How does a small protein hold on to a surface where oily side chains lie among charged and polar ones? It has to shield the oily groups from water while compensating any polar group it buries. That is the problem facing a 67-residue minibinder against a DUF6751 family protein from Eubacteriales. Every structure and outcome here is a computed prediction, plausible but untested.

The target sequence: MIGNDNVTLYCSFYNKETDCMEYKKVYLRGVNIQTEQVVSIGDKGLNSADKVSIFVPFDVDSDGVKYVKPIEYKRLNSSIKNNYFTFNPGDKIVKGLCSLNIDRTNIRDLENLYDDVYSIISIAINDFGSPCMHHWEIGCK

The starting binder: SPYPFLERPGGEFVADFLINRALRDESRFPGLSEEDVRAIVAAARRGDPPKIIAAAKRFLEKYGLNI

This is the structural model for those sequences.
Amino acid sequence: MIGNDNVTLYCSFYNKETDCMEYKKVYLRGVNIQTEQVVSIGDKGLNSADKVSIFVPFDVDSDGVKYVKPIEYKRLNSSIKNNYFTFNPGDKIVKGLCSLNIDRTNIRDLENLYDDVYSIISIAINDFGSPCMHHWEIGCK
Amino acid sequence: SPYPFLERPGGEFVADFLINRALRDESRFPGLSEEDVRAIVAAARRGDPPKIIAAAKRFLEKYGLNI
């Protein structure tokens, strides 16, 4: 199976100048999205739970925006954060190329506006083996 | 194993994705022939996860893709 999807990442950060949370929109092109439906049998029939994993190659097409680790991202001046992205638990990912700009007034409405919105719960780094196989595994709910 | 993600459920799909993505630029893998690519793709299309993972490991190790 050759999955080659695009996603929109909203990187959160606290802006000391505005004293509020802000969100950097980053397109990640050429990722793989795996949806697992965990089904169990309960007293009233089948129960299901969705798990989403997003596999992001280290050389993903991000329009020249470069990855840095979360602590490094937090330390960047707001003037240069546009050149970088990171993965933080709690940040949102939307399937596809979403044009919506997000701020603290509408971030909570994102799931009401789009069907495929994911919340990051874990980040695993696979940097063993050949560079072409290096990727992040983003666990989402 | 240099590819621990291959041992988890769904690892065959990740291998298929990453290998096919890498093969779009064959200059990155000068020892990997089109015949080897077709063998990996054929194994993936048979839907046999252990065979897909074994094929991916064998090709990556044979062609020195650990650099």

Each round makes substitutions in the best design so far, called the reference. The first reference is the starting binder, which cannot be placed on the target with confidence.

## Round 1: Leu60Lys

Binder Leu60 sits in helix 4, with no contacts yet to judge it by. Would Leu60Lys make predicted binding worse or better?

Better, and it becomes the reference. The binder now takes a definite position, although Lys60 makes no lasting contact with the target. Lysine may simply suit a water-facing site better than leucine.

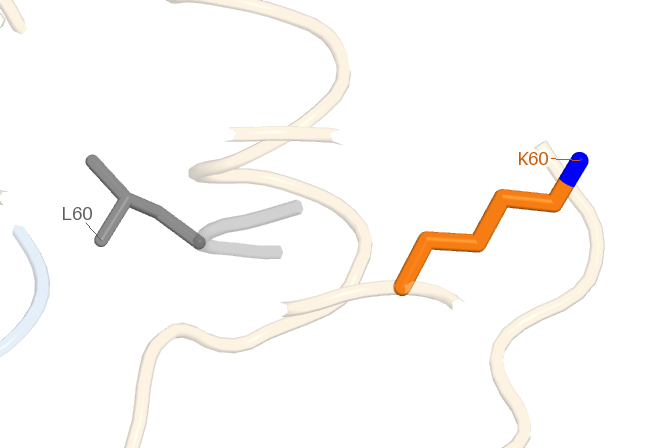
Leu60Lys, with the old binder overlaid on the new pose, the old side chain gray and the new orange; target residues, blue elsewhere, are too distant to draw. Each close-up shows one of several predicted models, with close polar atoms joined by dashes; the text follows the consensus of the predictions, so the two can differ.

## Round 2: Phe17Asp + Leu32Gln

In binder helix 1, Phe17 rests against target Gly3, Gly30, Val31, Asn32 and Pro57, while loop residue Leu32 meets target Cys132 and Met133. True or false: Phe17Asp + Leu32Gln would cost some predicted binding.

True, a great deal, so the reference stays. The variant has no reliable placement. Both substitutions put polar groups where oily ones were packed, and either could be responsible.

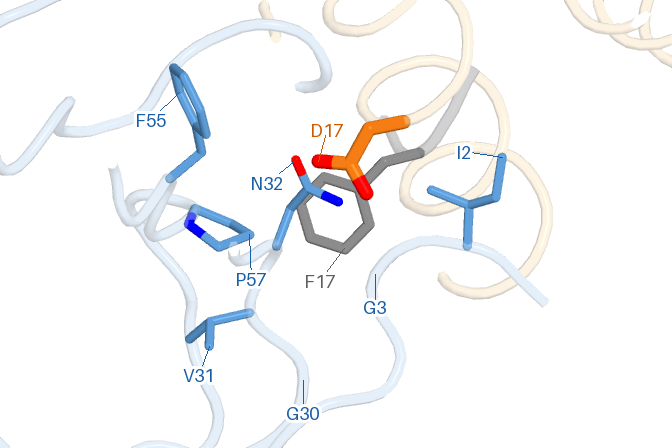
Phe17Asp overlaid on the earlier pose, near target Gly3, Asn32, Phe55 and Pro57.

## Round 3: Phe13Lys + Arg21Gln + Arg24Gln

Along binder helix 1, Phe13 touches target Ile2 and Arg24 touches target Met1. Arg21 lies against target Pro57 and holds Asp59 by a salt bridge and a hydrogen bond to its backbone. Should Phe13Lys + Arg21Gln + Arg24Gln raise or lower expected binding?

Raise it greatly, and all three are kept. The binder shifts. Lys13 forms a salt bridge with target Glu36, lies against Gln34 and Phe55, and hydrogen-bonds to Gln34 through its own backbone. Gln21 only grazes the target, and Gln24 meets target Gly3. Binder Pro4 and Phe5 reach target Phe128, while some earlier hydrogen bonds disappear. The new charge pair is an appealing explanation, but its share cannot be separated.

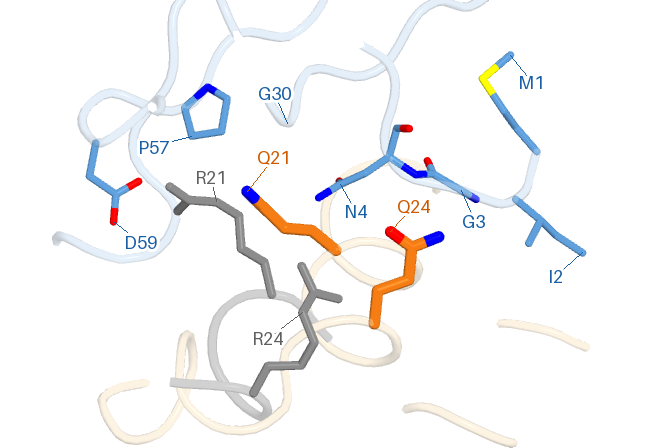
Arg21Gln and Arg24Gln, with target Met1, Gly3, Pro57 and Asp59.

## Round 4: Pro30Lys + Ser33Leu + Ile53Leu

Binder loop residue Ser33 brushes target Ser130, while Pro30 in helix 2 and Ile53 in helix 4 have no stable target partner. Is Pro30Lys + Ser33Leu + Ile53Leu a gain or a loss for binding, in your view?

A predicted gain, and the set carries forward. The new side chains engage the target no more than the old ones did. Binder Arg28 gains a hydrogen bond to the backbone of target Cys132, while binder Phe29 and Gly31 lose contacts. The benefit may come indirectly, through the binder's shape.

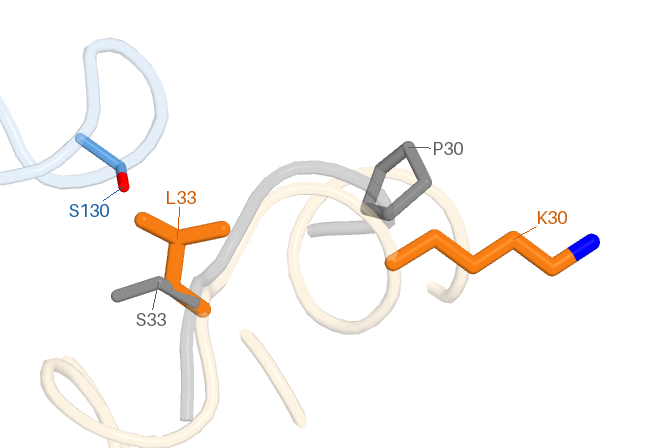
Ser33Leu and Pro30Lys, with target Ser130.

## Round 5: Phe17His + Leu18Ile + Leu33Met

Binder Phe17 now nestles among target Asn32, Phe55, Pro57 and His135. Its helix neighbor Leu18 touches target Met133, and Leu33 skims target Ser130. True or false: Phe17His + Leu18Ile + Leu33Met is predicted to bind less tightly than the reference.

True, by a wide margin, and it is dropped. No dependable binding position remains. A smaller, more polar ring at 17 or altered branching at 18 could spoil the packing.

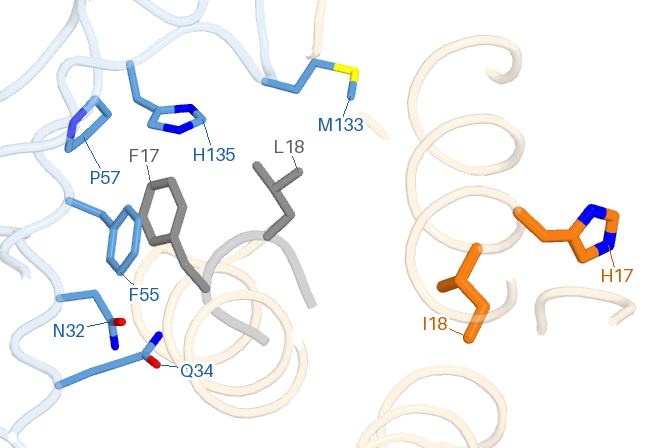
Phe17His and Leu18Ile overlaid on the earlier pose, near target Phe55, Pro57, Met133 and His135.

## Round 6: Leu18Gly

Binder Leu18 leans from helix 1 onto target Met133. Hypothetically, would Leu18Gly make binding worse or better?

Far worse in the prediction, so leucine stays. The binder no longer settles convincingly on the target. Glycine removes the oily side chain and tends to loosen helices, and both effects probably matter.

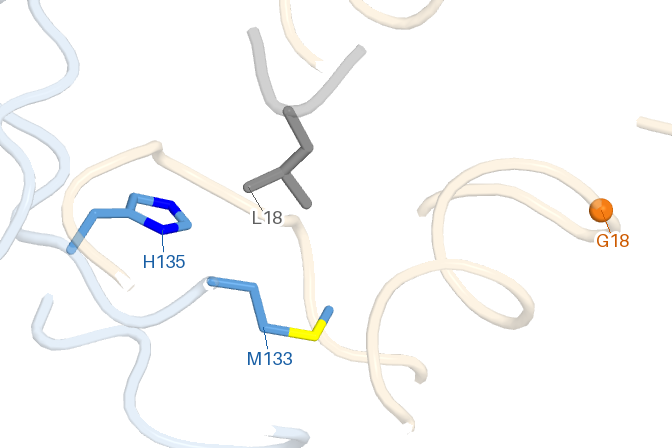
Leu18Gly overlaid on the earlier pose, near target Met133 and His135.

## Round 7: Pro4Gly + Asp16Val

Binder loop residue Pro4 rests on target Phe128, and Asp16 in helix 1 just reaches target Gln34. True or false: Pro4Gly + Asp16Val would cost some binding.

False; predicted binding is about the same, and the reference stands. Gly4 lets go of the target, Val16 still only grazes it, and binder Tyr3 loses contacts. A hydrogen bond from the backbone of binder Gly31 to target Ser130 may compensate.

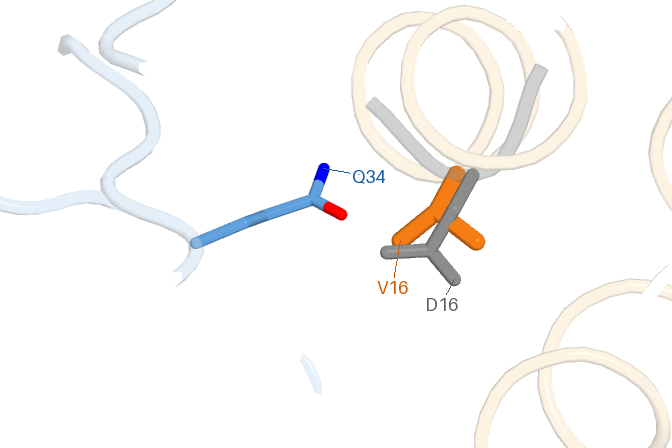
Asp16Val beside target Gln34.

## Round 8: Tyr3Ser + Arg8Tyr + Phe17Leu

In the binder's opening loop, Tyr3 touches target Gly129 and Met133, and Arg8 pairs with target Glu137. Phe17 occupies the patch around target Phe55. Relative to the reference, would Tyr3Ser + Arg8Tyr + Phe17Leu be expected to raise or lower binding?

Lower it sharply, so none is kept. The binder's placement becomes uncertain. The original aromatic rings and the salt bridge go together, leaving several plausible causes.

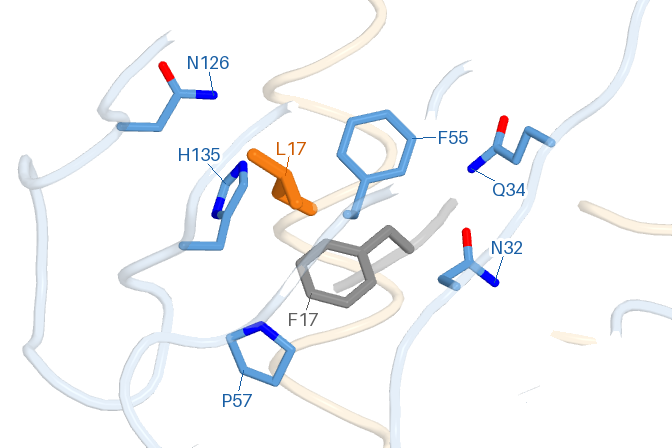
Phe17Leu overlaid on the earlier pose, near target Asn32, Phe55, Pro57 and His135.

## Round 9: Ser27Glu + Lys60Leu

Neither Ser27 in binder helix 2 nor Lys60 in helix 4 consistently touches the target. Would you call Ser27Glu + Lys60Leu a gain or a loss for binding?

A computed loss, and the reference holds. The replacements also stay clear of the target, so contacts do not explain it. Undoing round 1 is a reasonable suspect, though Glu27 may contribute.

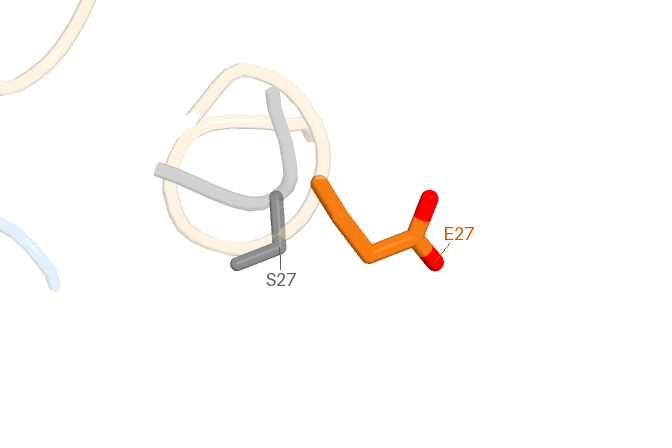
Ser27Glu, with no target residue near enough to draw.

## Round 10: Asp16Tyr + Lys57Gln

Binder Asp16 makes glancing contact with target Gln34, and Lys57 in helix 4 has no regular target partner. True or false: Asp16Tyr + Lys57Gln is modelled to bind less tightly than the reference.

False; it is predicted to bind more tightly and becomes the reference. Tyr16 lies against target Gln34, plausibly because its broad ring covers more surface. Binder Val14 reaches target Phe128, and Gln24 hydrogen-bonds to the backbone of target Gly3, while binder Tyr3 and Phe5 give up some packing. A contribution from Gln57 cannot be excluded.

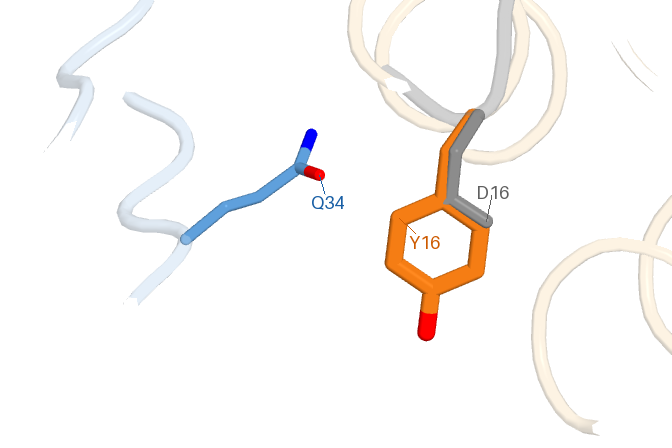
Asp16Tyr beside target Gln34.

## Round 11: Asp36Glu + Val37Ile

In binder helix 3, Asp36 hydrogen-bonds to target Ser130 and touches Met133, while Val37 makes no lasting target contact. Would Asp36Glu + Val37Ile make predicted binding worse or better?

Neither, so the reference is unchanged. The longer Glu36 keeps both partners and adds a hydrogen bond to the backbone of target Ser130, while Ile37 stays out of the interface. These conservative substitutions seem to preserve the existing chemistry.

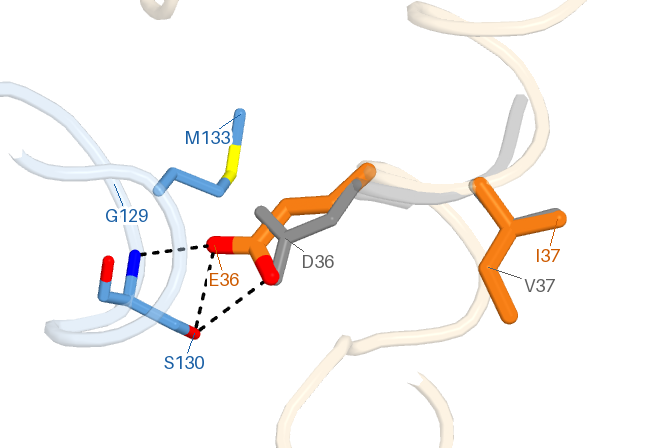
Asp36Glu and Val37Ile, with target Gly129, Ser130 and Met133.

## Round 12: Arg28Glu + Asp36Glu

Arg28 in binder helix 2 forms a salt bridge with target Asp59 and a hydrogen bond to the backbone of Cys132. Binder Asp36 holds target Ser130 and Met133. True or false: Arg28Glu + Asp36Glu would cost some binding.

True, the predicted loss is large, and the pair is discarded. Glu28 loses both interactions and sets a negative charge beside target Asp59. Glu36 makes the same contacts as in round 11, where it was tolerated, so the charge reversal is the likelier cause.

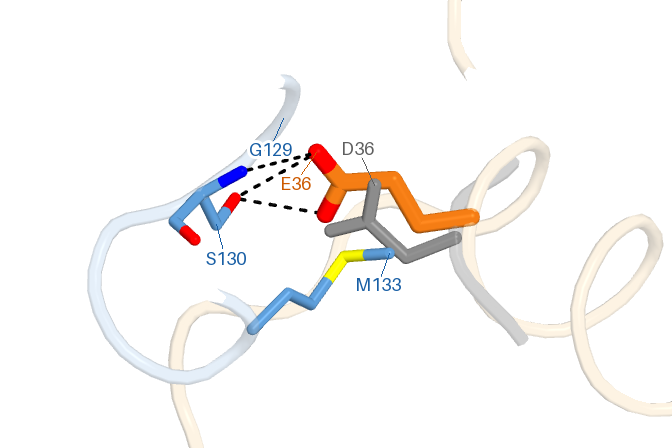
Asp36Glu, with target Gly129, Ser130 and Met133.

## Round 13: Pro4Tyr

Pro4, in the binder's opening loop, lies against target Phe128. Would Pro4Tyr be expected to raise or lower binding?

Lower it greatly, and proline stays. No trustworthy arrangement of the complex emerges. Since glycine was tolerated here in round 7, tyrosine's bulk seems a better explanation than the loss of proline.

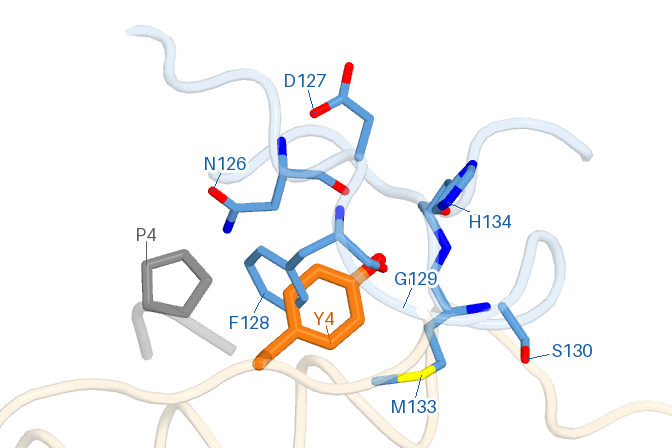
Pro4Tyr overlaid on the earlier pose, near target Asn126, Phe128, Gly129 and Met133.

## Round 14: Arg8Phe

Binder loop residue Arg8 forms a salt bridge with target Glu137. Is Arg8Phe a gain or a loss for binding, do you think?

A heavy predicted loss, so arginine remains. The variant cannot be positioned reliably. Phenylalanine has no charge to offer the glutamate, which suggests that this pairing helps anchor the loop.

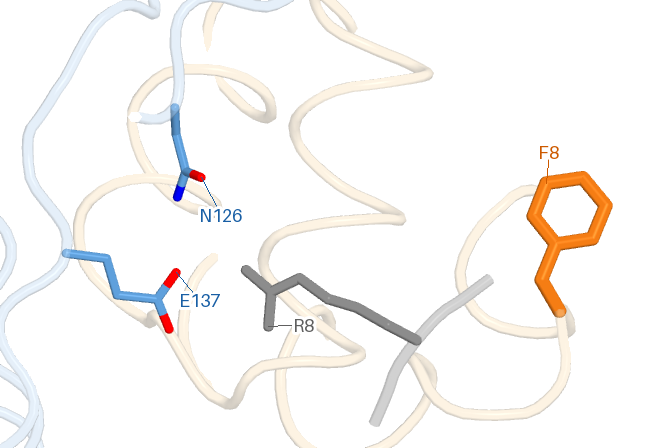
Arg8Phe overlaid on the earlier pose, near target Asn126 and Glu137.

## Round 15: Leu33Phe

Binder Leu33 sits in a loop, in faint contact with target Ser130. True or false: Leu33Phe is predicted to bind less tightly than the reference.

True, far less tightly, and it is set aside. Phe33 actually makes fuller contact with target Ser130. Binder Tyr3 and Phe5 gain packing, while Val14 leaves target Phe128 and Gln24 loses its hydrogen bond to target Gly3. These mixed changes do not explain so large a drop.

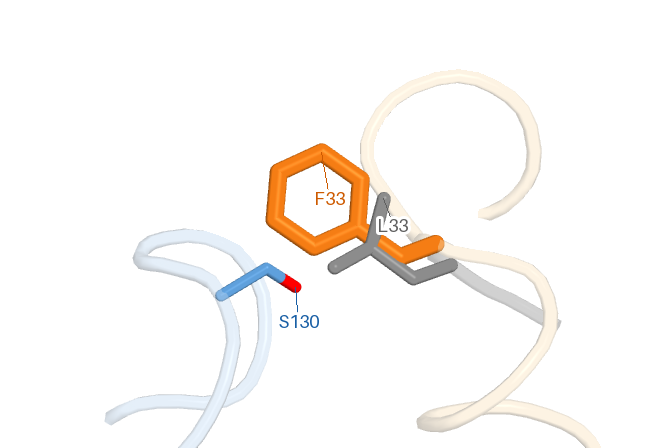
Leu33Phe beside target Ser130.

## Round 16: Arg8Leu + Arg28Leu + Asp36Gln

Binder Arg8 and Arg28 pair with target Glu137 and Asp59 respectively, and binder Asp36 meets target Ser130 and Met133. Hypothetically, would Arg8Leu + Arg28Leu + Asp36Gln make binding worse or better?

Much worse as modelled, and the reference stays. Leu8 loses touch with the target, Leu28 merely rests on target Cys132, and binder Tyr16 slips off target Gln34. Gln36 keeps the aspartate's contacts, so the missing salt bridges are the leading suspects.

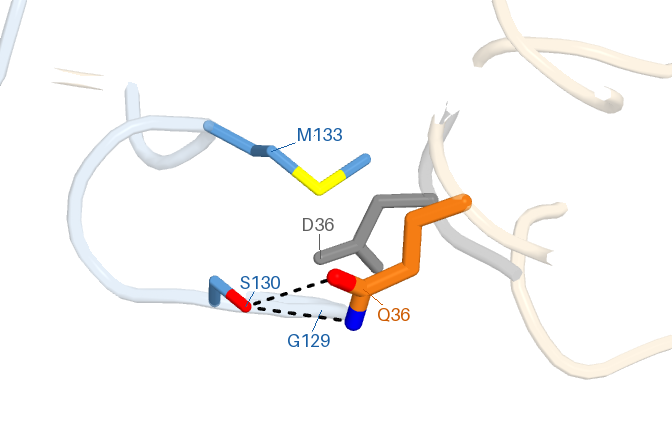
Asp36Gln, with target Gly129, Ser130 and Met133.

## Round 17: Tyr16Arg + Phe17Leu + Leu32Ile

Binder Tyr16 covers target Gln34, Phe17 sits by target Phe55 and Pro57, and Leu32 touches target Cys132 and Met133. True or false: Tyr16Arg + Phe17Leu + Leu32Ile would cost some binding.

True, predicted binding falls steeply, and none is kept. The binder has no well-defined position. Leucine may be a poor stand-in for a flat ring at 17, but the other substitutions also alter packed residues.

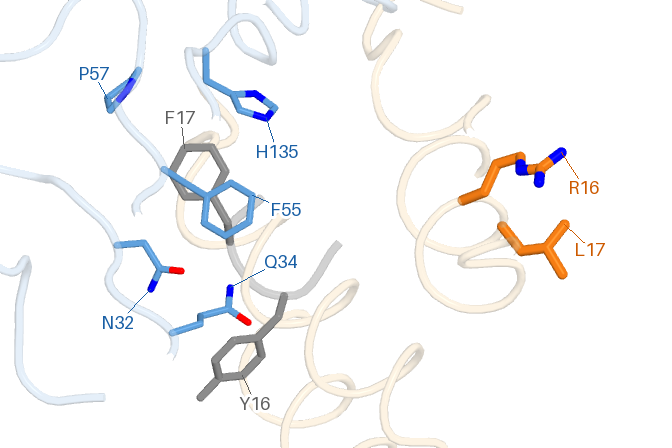
Phe17Leu and Tyr16Arg overlaid on the earlier pose, near target Gln34, Phe55, Pro57 and His135.

## What this target wants

The best design is the one from round 10, which also carries the substitutions of rounds 1, 3 and 4. It is predicted to bind far better than the start, with a confidently modelled interface.

Its sequence: SPYPFLERPGGEKVAYFLINQALQDESRFKGLLEEDVRAIVAAARRGDPPKILAAAQRFKEKYGLNI

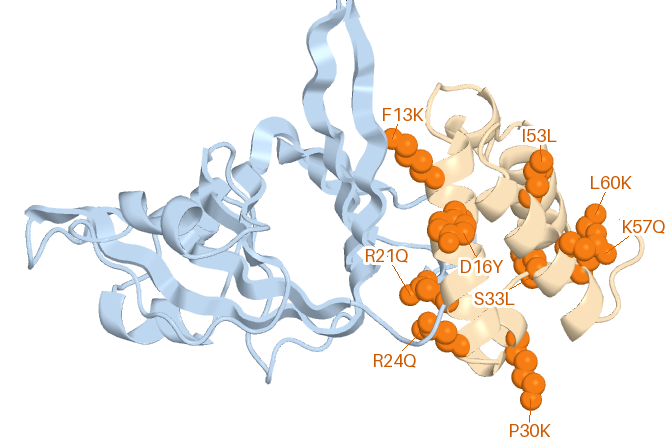
The final complex, with the target pale blue, the binder pale orange and side chains that differ from the start as orange spheres.

The predictions favor a nonpolar core. Binder Phe17 sits among target Asn32, Phe55, Pro57 and His135, while binder Leu18, Leu32 and Ile40 gather around target Met133. Every variant that replaces Phe17 fares badly, though none changes it alone. Binder Pro4, Phe5 and Val14 cover target Phe128, and a tyrosine at 16 appears to suit target Gln34.

Around that core, they favor positive side chains facing the target's acids: binder Arg8 with Glu137, Lys13 with Glu36 and Arg28 with Asp59. At binder position 36, either aspartate or glutamate can hydrogen-bond to target Ser130, and Gln24 supplies a polar partner for the backbone of target Gly3. Away from the interface, lysine is preferred to leucine at 60.

The predictions argue against glycine at binder position 18, bulky rings at 4 or 33, an oily residue in place of Arg8 and, most likely, a negative charge at 28.